The binder, an antibody Fv, covers a patch of helices and loops on an HTH arsR-type domain-containing protein from the Terrabacteria group. The patch is largely polar, with several lysines, an arginine, an aspartate and a tyrosine. All structures and binding effects described here come from computation, not measurement.

Target: MEVIKSSPNGTEEEQFEFYEQIFNALADKIRLKILHSIRQSDSKSLCVCDLEELLALKQSKLSYHLKKLVDANILIAEKHGTWNYYKINEQQIQVVLNEDTCCKIL

Starting design: VH: EVQLVQSGAEVKKPGSSVKVSCKASGGTFILHIISWVRQAPGQGLEWMGVIAPAFSKTNYAQKFQGRVTITADESTSTAYMELSSLRSEDTAVYYCARGESSDLTAEYWGQGTLVTVSS VL: NFMLTQPHSVSESPGKTVTISCTRSSGSITDDYVQWYQQRPGSAPTTVIYEDTNRPSGVPDRFSGSIDSSSNSASLTISGLKTEDEADYYCQSDDYTNVSLVFGGGTKLTVL

This is the structural model for those sequences.
Amino acid sequence: MEVIKSSPNGTEEEQFEFYEQIFNALADKIRLKILHSIRQSDSKSLCVCDLEELLALKQSKLSYHLKKLVDANILIAEKHGTWNYYKINEQQIQVVLNEDTCCKIL
Amino acid sequence: EVQLVQSGAEVKKPGSSVKVSCKASGGTFILHIISWVRQAPGQGLEWMGVIAPAFSKTNYAQKFQGRVTITADESTSTAYMELSSLRSEDTAVYYCARGESSDLTAEYWGQGTLVTVSS
Amino acid sequence: NFMLTQPHSVSESPGKTVTISCTRSSGSITDDYVQWYQQRPGSAPTTVIYEDTNRPSGVPDRFSGSIDSSSNSASLTISGLKTEDEADYYCQSDDYTNVSLVFGGGTKLTVL
């Protein structure tokens, strides 16, 4: 498991790249539906099988999108037995949704 | 409306390079995955490679690895395919193709660019 | 990586039904979505089926796509054949595992 930075604490250019990567990962209808589905779940954590059923997607396409969200540190993948579960990295989301952060991007 | 407009036909000599452009309109350029596909005369469609500009990622078919370079310029909403060390077998119509959002699928196609390689 | 195999050609009379097969060489046909393209001479391909069975807007309902897991294949069926259906047809699978597109070899449909 990689050590994941929780906030953009670099130069101004590094901060723009950090936010660009996050917004690019969020700028997709399927990936937004994945996040919405996890947030609406009782446990705030869903396996790939739950998401396949909820979104009516083939596992390979879903896994591709899950990887894009994990690579951007928006989702955290945890293995429980033979299944991978996904939950939202709330710290990362708070960086993007923070009003001060939005103003810096604009 | 999504449009992919490619550069014009080219005649090239063996051993040279060609760079075909594909200007996209409609939607947000950086978010879309763009594939390049070619078709030799009388032959089928042959996938060459893909660029995902939002993730700075390219992937090339093994046949073209080392000879093809796919790039994108967000400021002009244009993707480029450059094929080097041209041979007569590279004579083909070259297409760019794009899906919706970050879909890998080739839903929208450019008009095609004929590249002829002859001495 | 896998291959998609199509018959080289098929022919049928106007008003009849034709089915074009697309067989996957390894892994399951159900692992990845299948698209079908129509290409008329001198033109770029256009989508007639996407994500296994769906028709884009403007494509007649006489075009249909299906998946048969037992034969590991996809099929394009065109009923009520018209002379304008004469074209080359390609299946294509979205290989999300390898981030690539896989095309079948193409099928020339002749309407006699």
């Amino acid at each position: 498991m990689e050590v994941i930075k929780s906030s953009p604490n670099g130069t101004e250019e590094e901060q723009f790249e950090f936010y660009e990567q996050i917004f690019n990962a969020l700028a997709d209808k399927i990936r937004l539906k994945i996040l919405h589905s996890i947030r609406q779940s009782d446990s705030k954590s869903l396996c790939v099988c739950d998401l396949e059923e909820l979104l009516a997607l083939k596992q390979s396409k879903l896994s591709y999108h899950l990887k894009k969200l994990v690579d951007a540190n928006i989702l955290i993948a945890e293995k429980h037995g033979t299944w991978n579960y996904y939950k939202i990295n709330e710290q990362q989301i708070q960086v993007v949704l923070n009003e001060d952060t939005c103003c810096k991007i604009l | 409306e999504v449009q992919l407009v490619q550069s014009g036909a080219e005649v090239k000599k063996p051993g040279s390079s060609v760079k075909v452009s594909c200007k996209a309109s409609g939607g947000t350029f950086i978010l879309h995955i763009i594939s390049w596909v070619r078709q030799a005369p009388g032959q089928g469609l042959e996938w060459m490679g893909v660029i995902a500009p939002a993730f700075s990622k390219t992937n090339y078919a093994q046949k073209f690895q080392g000879r093809v370079t796919i790039t994108a310029d967000e400021s002009t909403s244009t993707a480029y395919m450059e094929l080097s060390s041209l041979r007569s077998e590279d004579t083909a119509v070259y297409y760019c193709a794009r899906g919706e959002s970050s879909d890998l699928t080739a839903e929208y196609w450019g008009q095609g660019t004929l590249v002829t390689v002859s001495s | 990586n896998f291959m998609l195999t199509q018959p080289h050609s098929v022919s049928e009379s106007p008003g009849k039904t034709v089915t074009i097969s697309c067989t996957r060489s390894s892994g399951s046909i159900t692992d990845d979505y299948v698209q079908w393209y129509q290409q008329r001479p001198g033109s770029a391909p256009t989508t007639v089926i996407y994500e296994d069975t769906n028709r884009p807007s403007g494509v007649p309902d006489r075009f249909s796509g299906s998946i048969d897991s037992s034969s590991n294949s996809a099929s394009l069926t065109i009923s009520g054949l018209k002379t304008e259906d004469e074209a080359d047809y390609y299946c294509q699978s979205d290989d999300y595992t390898n981030v690539s597109l896989v095309f079948g070899g193409g099928t020339k449909l002749t309407v006699l």

Numbering is sequential along each chain, not by an antibody scheme. Binder residues are marked heavy or light.

## Mutant 1

Heavy K57F + heavy S102T changes a CDR-H2 lysine with no stable target contact and a CDR-H3 serine that hydrogen-bonds to target D28. Once the pair is introduced, the predicted interaction strengthens, and both substitutions are kept.

Heavy T102 hydrogen-bonds to target R31 as well as D28, while heavy F57 finds no lasting partner. The added bond may explain the gain, but neither substitution is tested alone.

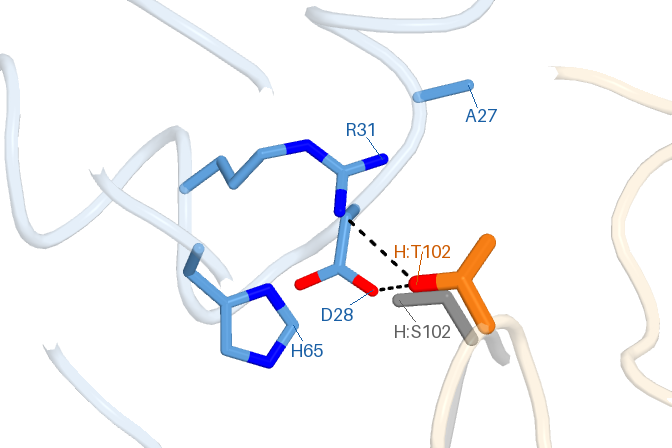
Heavy S102T near target A27, D28, R31 and H65, with the old side chain gray, the new one orange and target residues blue. Here and below, any dashes link polar atoms that lie close in one sampled model; the text follows the consensus of the predictions, so the two can differ.

## Mutant 2

In light D32E + light Y96R, the original CDR-L1 aspartate has a backbone hydrogen bond with target K58 and also bonds to S60. The CDR-L3 tyrosine rests against target S60, K61 and Y64. The pair is expected to lower affinity sharply and is dropped.

No reliable bound structure emerges. Arginine beside target K61 may be repelled, though the longer glutamate could also disturb the hydrogen bonds.

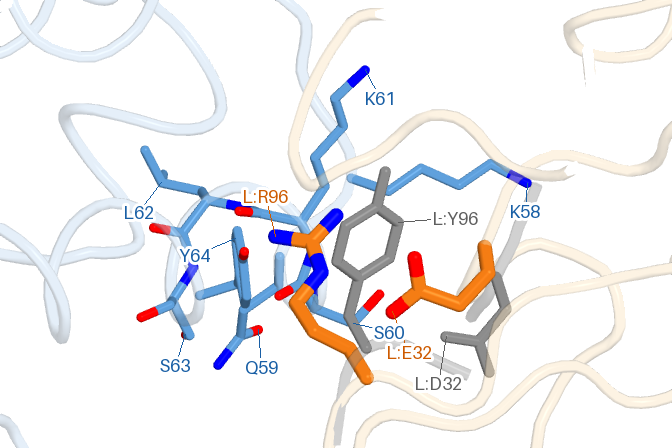
Light D32E + light Y96R overlaid on the earlier pose, with target K58 through Y64.

## Mutant 3

Light Y96R + light T97D replaces the same tyrosine and its neighbor, which has no consistent contact. Against the best design so far, predicted binding is far weaker, and neither is kept.

The mutant cannot be placed with confidence. The recurrence of light Y96R casts suspicion on it without isolating it.

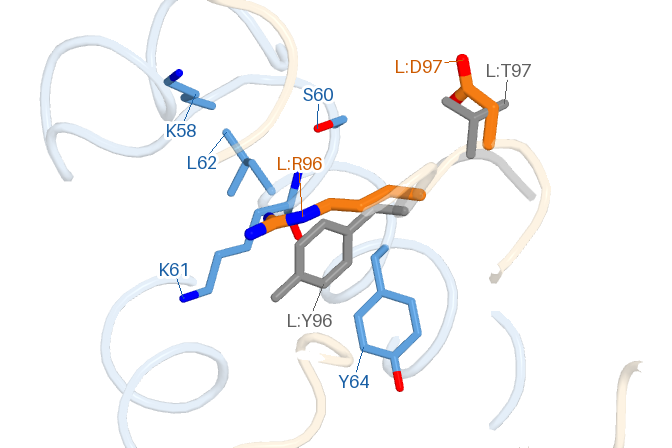
Light Y96R + light T97D overlaid on the earlier pose, near target S60, K61 and Y64.

## Mutant 4

Heavy S101T + light Y96V alters a CDR-H3 serine hydrogen-bonded to target D28, along with the tyrosine covering target S60, K61 and Y64. It leaves the Fv a much weaker binder in the model and is set aside.

The new contacts are uncertain. Valine is probably too short to fill the ring's place, but the threonine may contribute too.

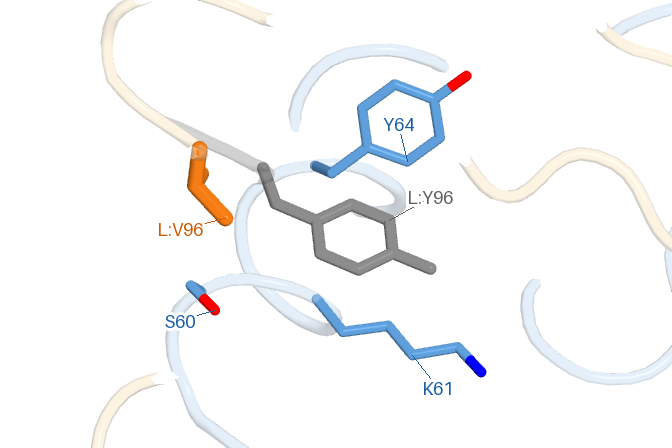
Light Y96V overlaid on the earlier pose, with target S60, K61 and Y64.

## Mutant 5

Light E51W replaces a CDR-L2 glutamate that forms a salt bridge with target K61. For this mutant, computed binding strength shrinks greatly, so the glutamate stays.

No dependable binding geometry is found. Tryptophan cannot pair with the lysine's charge as a carboxylate does, and its bulk may crowd the site.

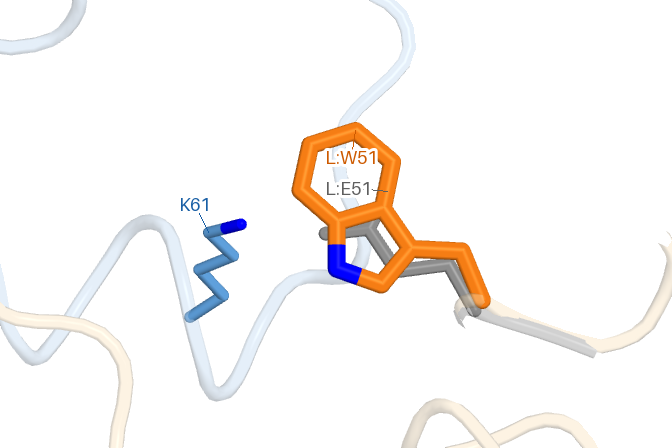
Light E51W overlaid on the earlier pose, beside target K61.

## Mutant 6

Heavy T102I + light E51R changes the threonine bonded to target D28 and R31 and the glutamate paired with target K61. The predicted outcome is a large loss of affinity, and both are discarded.

How this mutant would sit is unclear. Isoleucine lacks a hydrogen-bonding side chain, and arginine would bring positive charge toward a lysine, so either could be responsible.

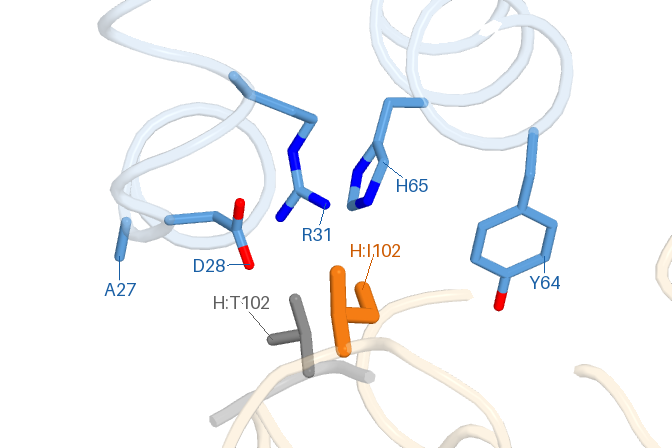
Heavy T102I among target A27, D28, R31, Y64 and H65.

## Mutant 7

Heavy F55L + light Y96T replaces two rings, one in CDR-H2 against target K68 and the other over target S60, K61 and Y64. With both substitutions in place, the modelled interaction weakens severely, and neither is carried forward.

There is no trustworthy pose to inspect. Smaller side chains plausibly pack less well, but their effects cannot be separated.

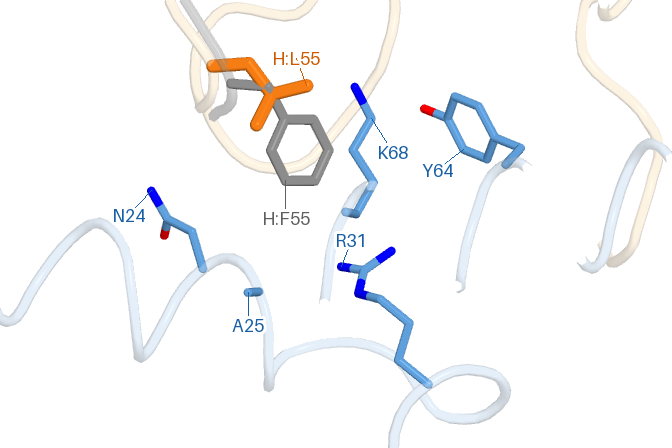
Heavy F55L overlaid on the earlier pose, near target N24, A25 and K68.

## Mutant 8

Heavy T102D puts an acid in place of the threonine that hydrogen-bonds to target D28 and R31. It is expected to raise affinity greatly, and this mutant becomes the best design so far.

The aspartate forms a salt bridge with target R31 and both touches and hydrogen-bonds to target Y64. Heavy F55 gains packing against target N24 and A25. These gains apparently outweigh the nearby negative charge of target D28 and the loss of its bond to heavy S101.

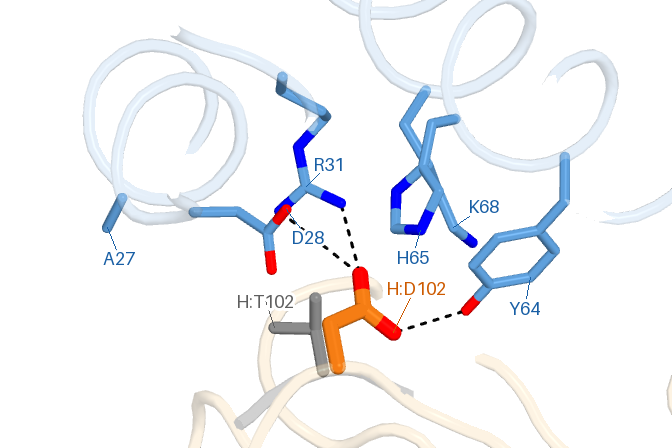
Heavy T102D with target D28, R31, Y64 and their neighbors.

## Mutant 9

Light Y96R + light T97I exchanges the tyrosine on target S60, K61 and Y64 and a threonine that now grazes S60. In predicted binding, the advantage goes to the best design so far by a wide margin, so it stands.

The bound arrangement is unresolved. Light Y96R has now fared poorly with three different partners, which suggests it is the common cause.

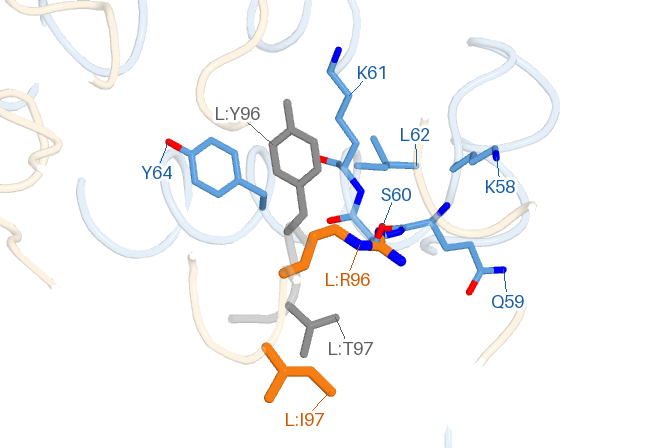
Light Y96R + light T97I overlaid on the earlier pose, near target S60, K61 and Y64.

## Mutant 10

Heavy D102M replaces the aspartate that engages target R31 and Y64. It leaves the Fv a far weaker predicted binder, and the aspartate is retained.

Methionine only brushes target D28, R31, Y64 and H65, and heavy F55 loses its packing on target N24 and A25. This polar site seems to reward charge pairing and hydrogen bonds over nonpolar bulk.

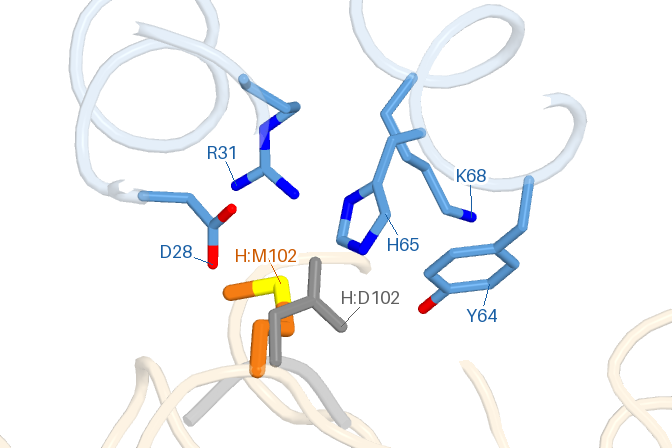
Heavy D102M with target D28, R31, Y64, H65 and K68.

## Mutant 11

Light Y96E changes only the tyrosine lying against target S60, K61 and Y64. Modelled binding strength shrinks drastically, and the substitution is dropped.

The mutant has no well-defined placement. Even with a target lysine nearby, an acid does not appear to replace the ring's packing.

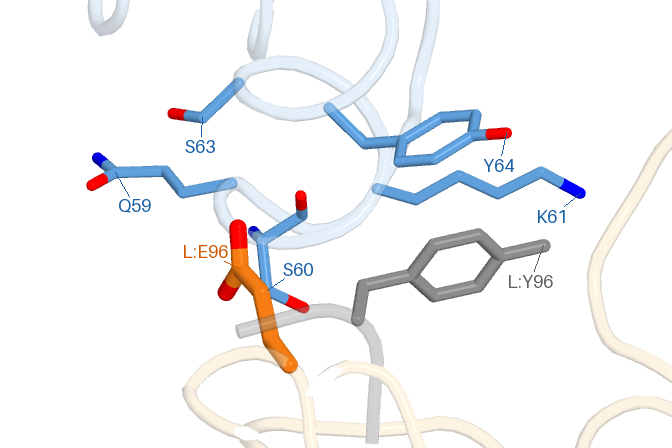
Light Y96E overlaid on the earlier pose, near target S60, K61 and Y64.

## Mutant 12

Heavy A52E + heavy A54S alters two CDR-H2 alanines. The first has no stable contact, while the second touches target N24 and shares a backbone hydrogen bond with it. The predicted outcome is a gain of affinity, and both are carried forward.

Heavy E52 forms a salt bridge with target K68 and a hydrogen bond to Y64, and heavy S54 preserves the alanine's contacts. Heavy L31 loses contact with target N24 and A27, and heavy E74 no longer lies near the like-charged target E20. The new glutamate contacts are a plausible source of the gain, although this pair alone cannot establish that.

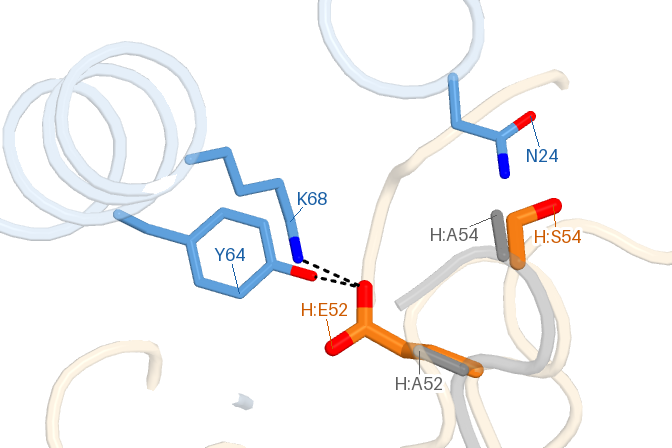
Heavy A52E + heavy A54S with target N24, Y64 and K68.

## Mutant 13

Heavy E52G removes the side chain that reaches target Y64 and K68. Once it is introduced, the computed interaction weakens, so the glutamate remains.

Glycine makes no lasting contact, and heavy S54 and heavy F55 let go of target N24. Heavy D102 picks up target Y64 and K68, seemingly without making up the difference. The glutamate thus appears useful in itself, though glycine may also loosen the loop.

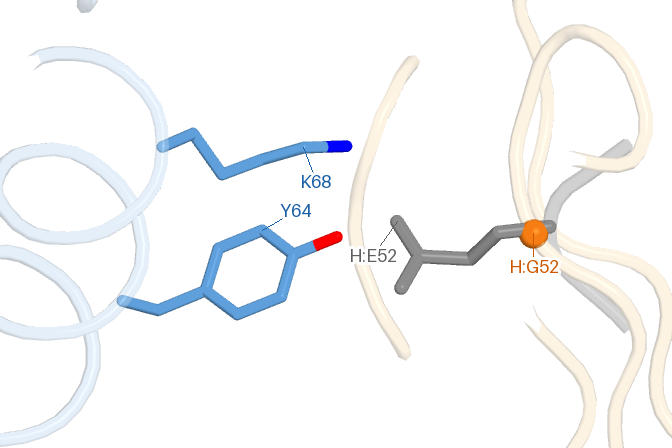
Heavy E52G beside target Y64 and K68.

## Mutant 14

Light D52Y + light T97L replaces a CDR-L2 aspartate salt-bridged to target K58 and the threonine that grazes target S60. The pair is expected to lower affinity and is not kept.

Light Y52 leans against target K58, and light L97 still only skims S60. Light D31 loses its backbone hydrogen bond with target S60, while light Y33 loses its bond to the target K58 backbone and its packing on K61. Trading the salt bridge for bulk may unsettle CDR-L1, but the leucine's share is unknown.

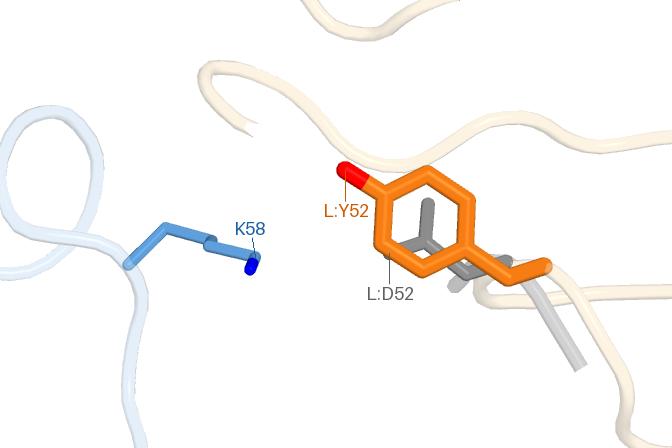
Light D52Y beside target K58.

## Mutant 15

Light Y96S puts serine in place of the tyrosine spanning target S60, K61 and Y64. The best design so far holds a large advantage in predicted binding and stays unchanged.

Serine packs against target S60 only. Heavy D102 also loses its salt bridge with target R31 and gains contact with target I30. A hydroxyl without the ring appears insufficient.

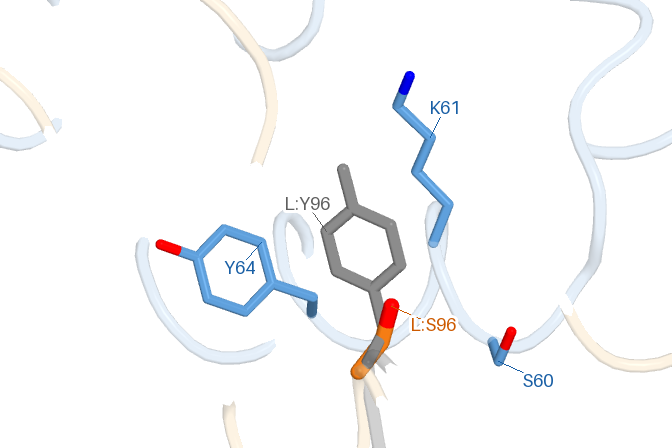
Light Y96S with target S60, K61 and Y64.

## Overall best design

The best design carries heavy A52E + heavy A54S + heavy K57F + heavy S102D, with the light chain unchanged. It is predicted to bind far better than the start, and its interface is modelled with moderate confidence.

Final design: VH: EVQLVQSGAEVKKPGSSVKVSCKASGGTFILHIISWVRQAPGQGLEWMGVIEPSFSFTNYAQKFQGRVTITADESTSTAYMELSSLRSEDTAVYYCARGESDDLTAEYWGQGTLVTVSS VL: NFMLTQPHSVSESPGKTVTISCTRSSGSITDDYVQWYQQRPGSAPTTVIYEDTNRPSGVPDRFSGSIDSSSNSASLTISGLKTEDEADYYCQSDDYTNVSLVFGGGTKLTVL

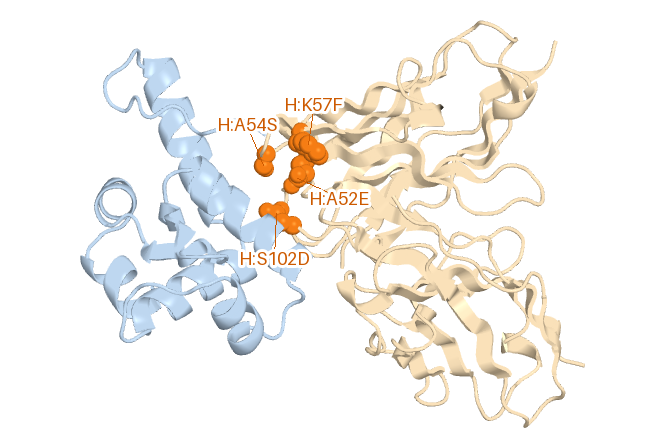
The final complex, with the target pale blue, the binder pale orange and side chains that differ from the start as orange spheres.

## What this target wants

The predictions favor acids facing the target's basic residues: heavy D102 at R31, heavy E52 at K68, light E51 at K61 and, less firmly established, light D52 at K58. At heavy position 102, aspartate outranks both threonine and methionine. Heavy D103 also pairs with target K61, and light T30 through Y33 hydrogen-bond to target K58 and S60, but their individual contributions are untested.

The predictions also favor tyrosine at light position 96, lying across target S60, K61 and Y64. Every mutant with a small or charged residue there ranks far lower. Heavy F55 supplies further aromatic packing on target N24, A25 and K68, though it is never varied alone. On this computed evidence, avoid removing the light Y96 ring or exchanging the salt-bridging acids for neutral or basic side chains.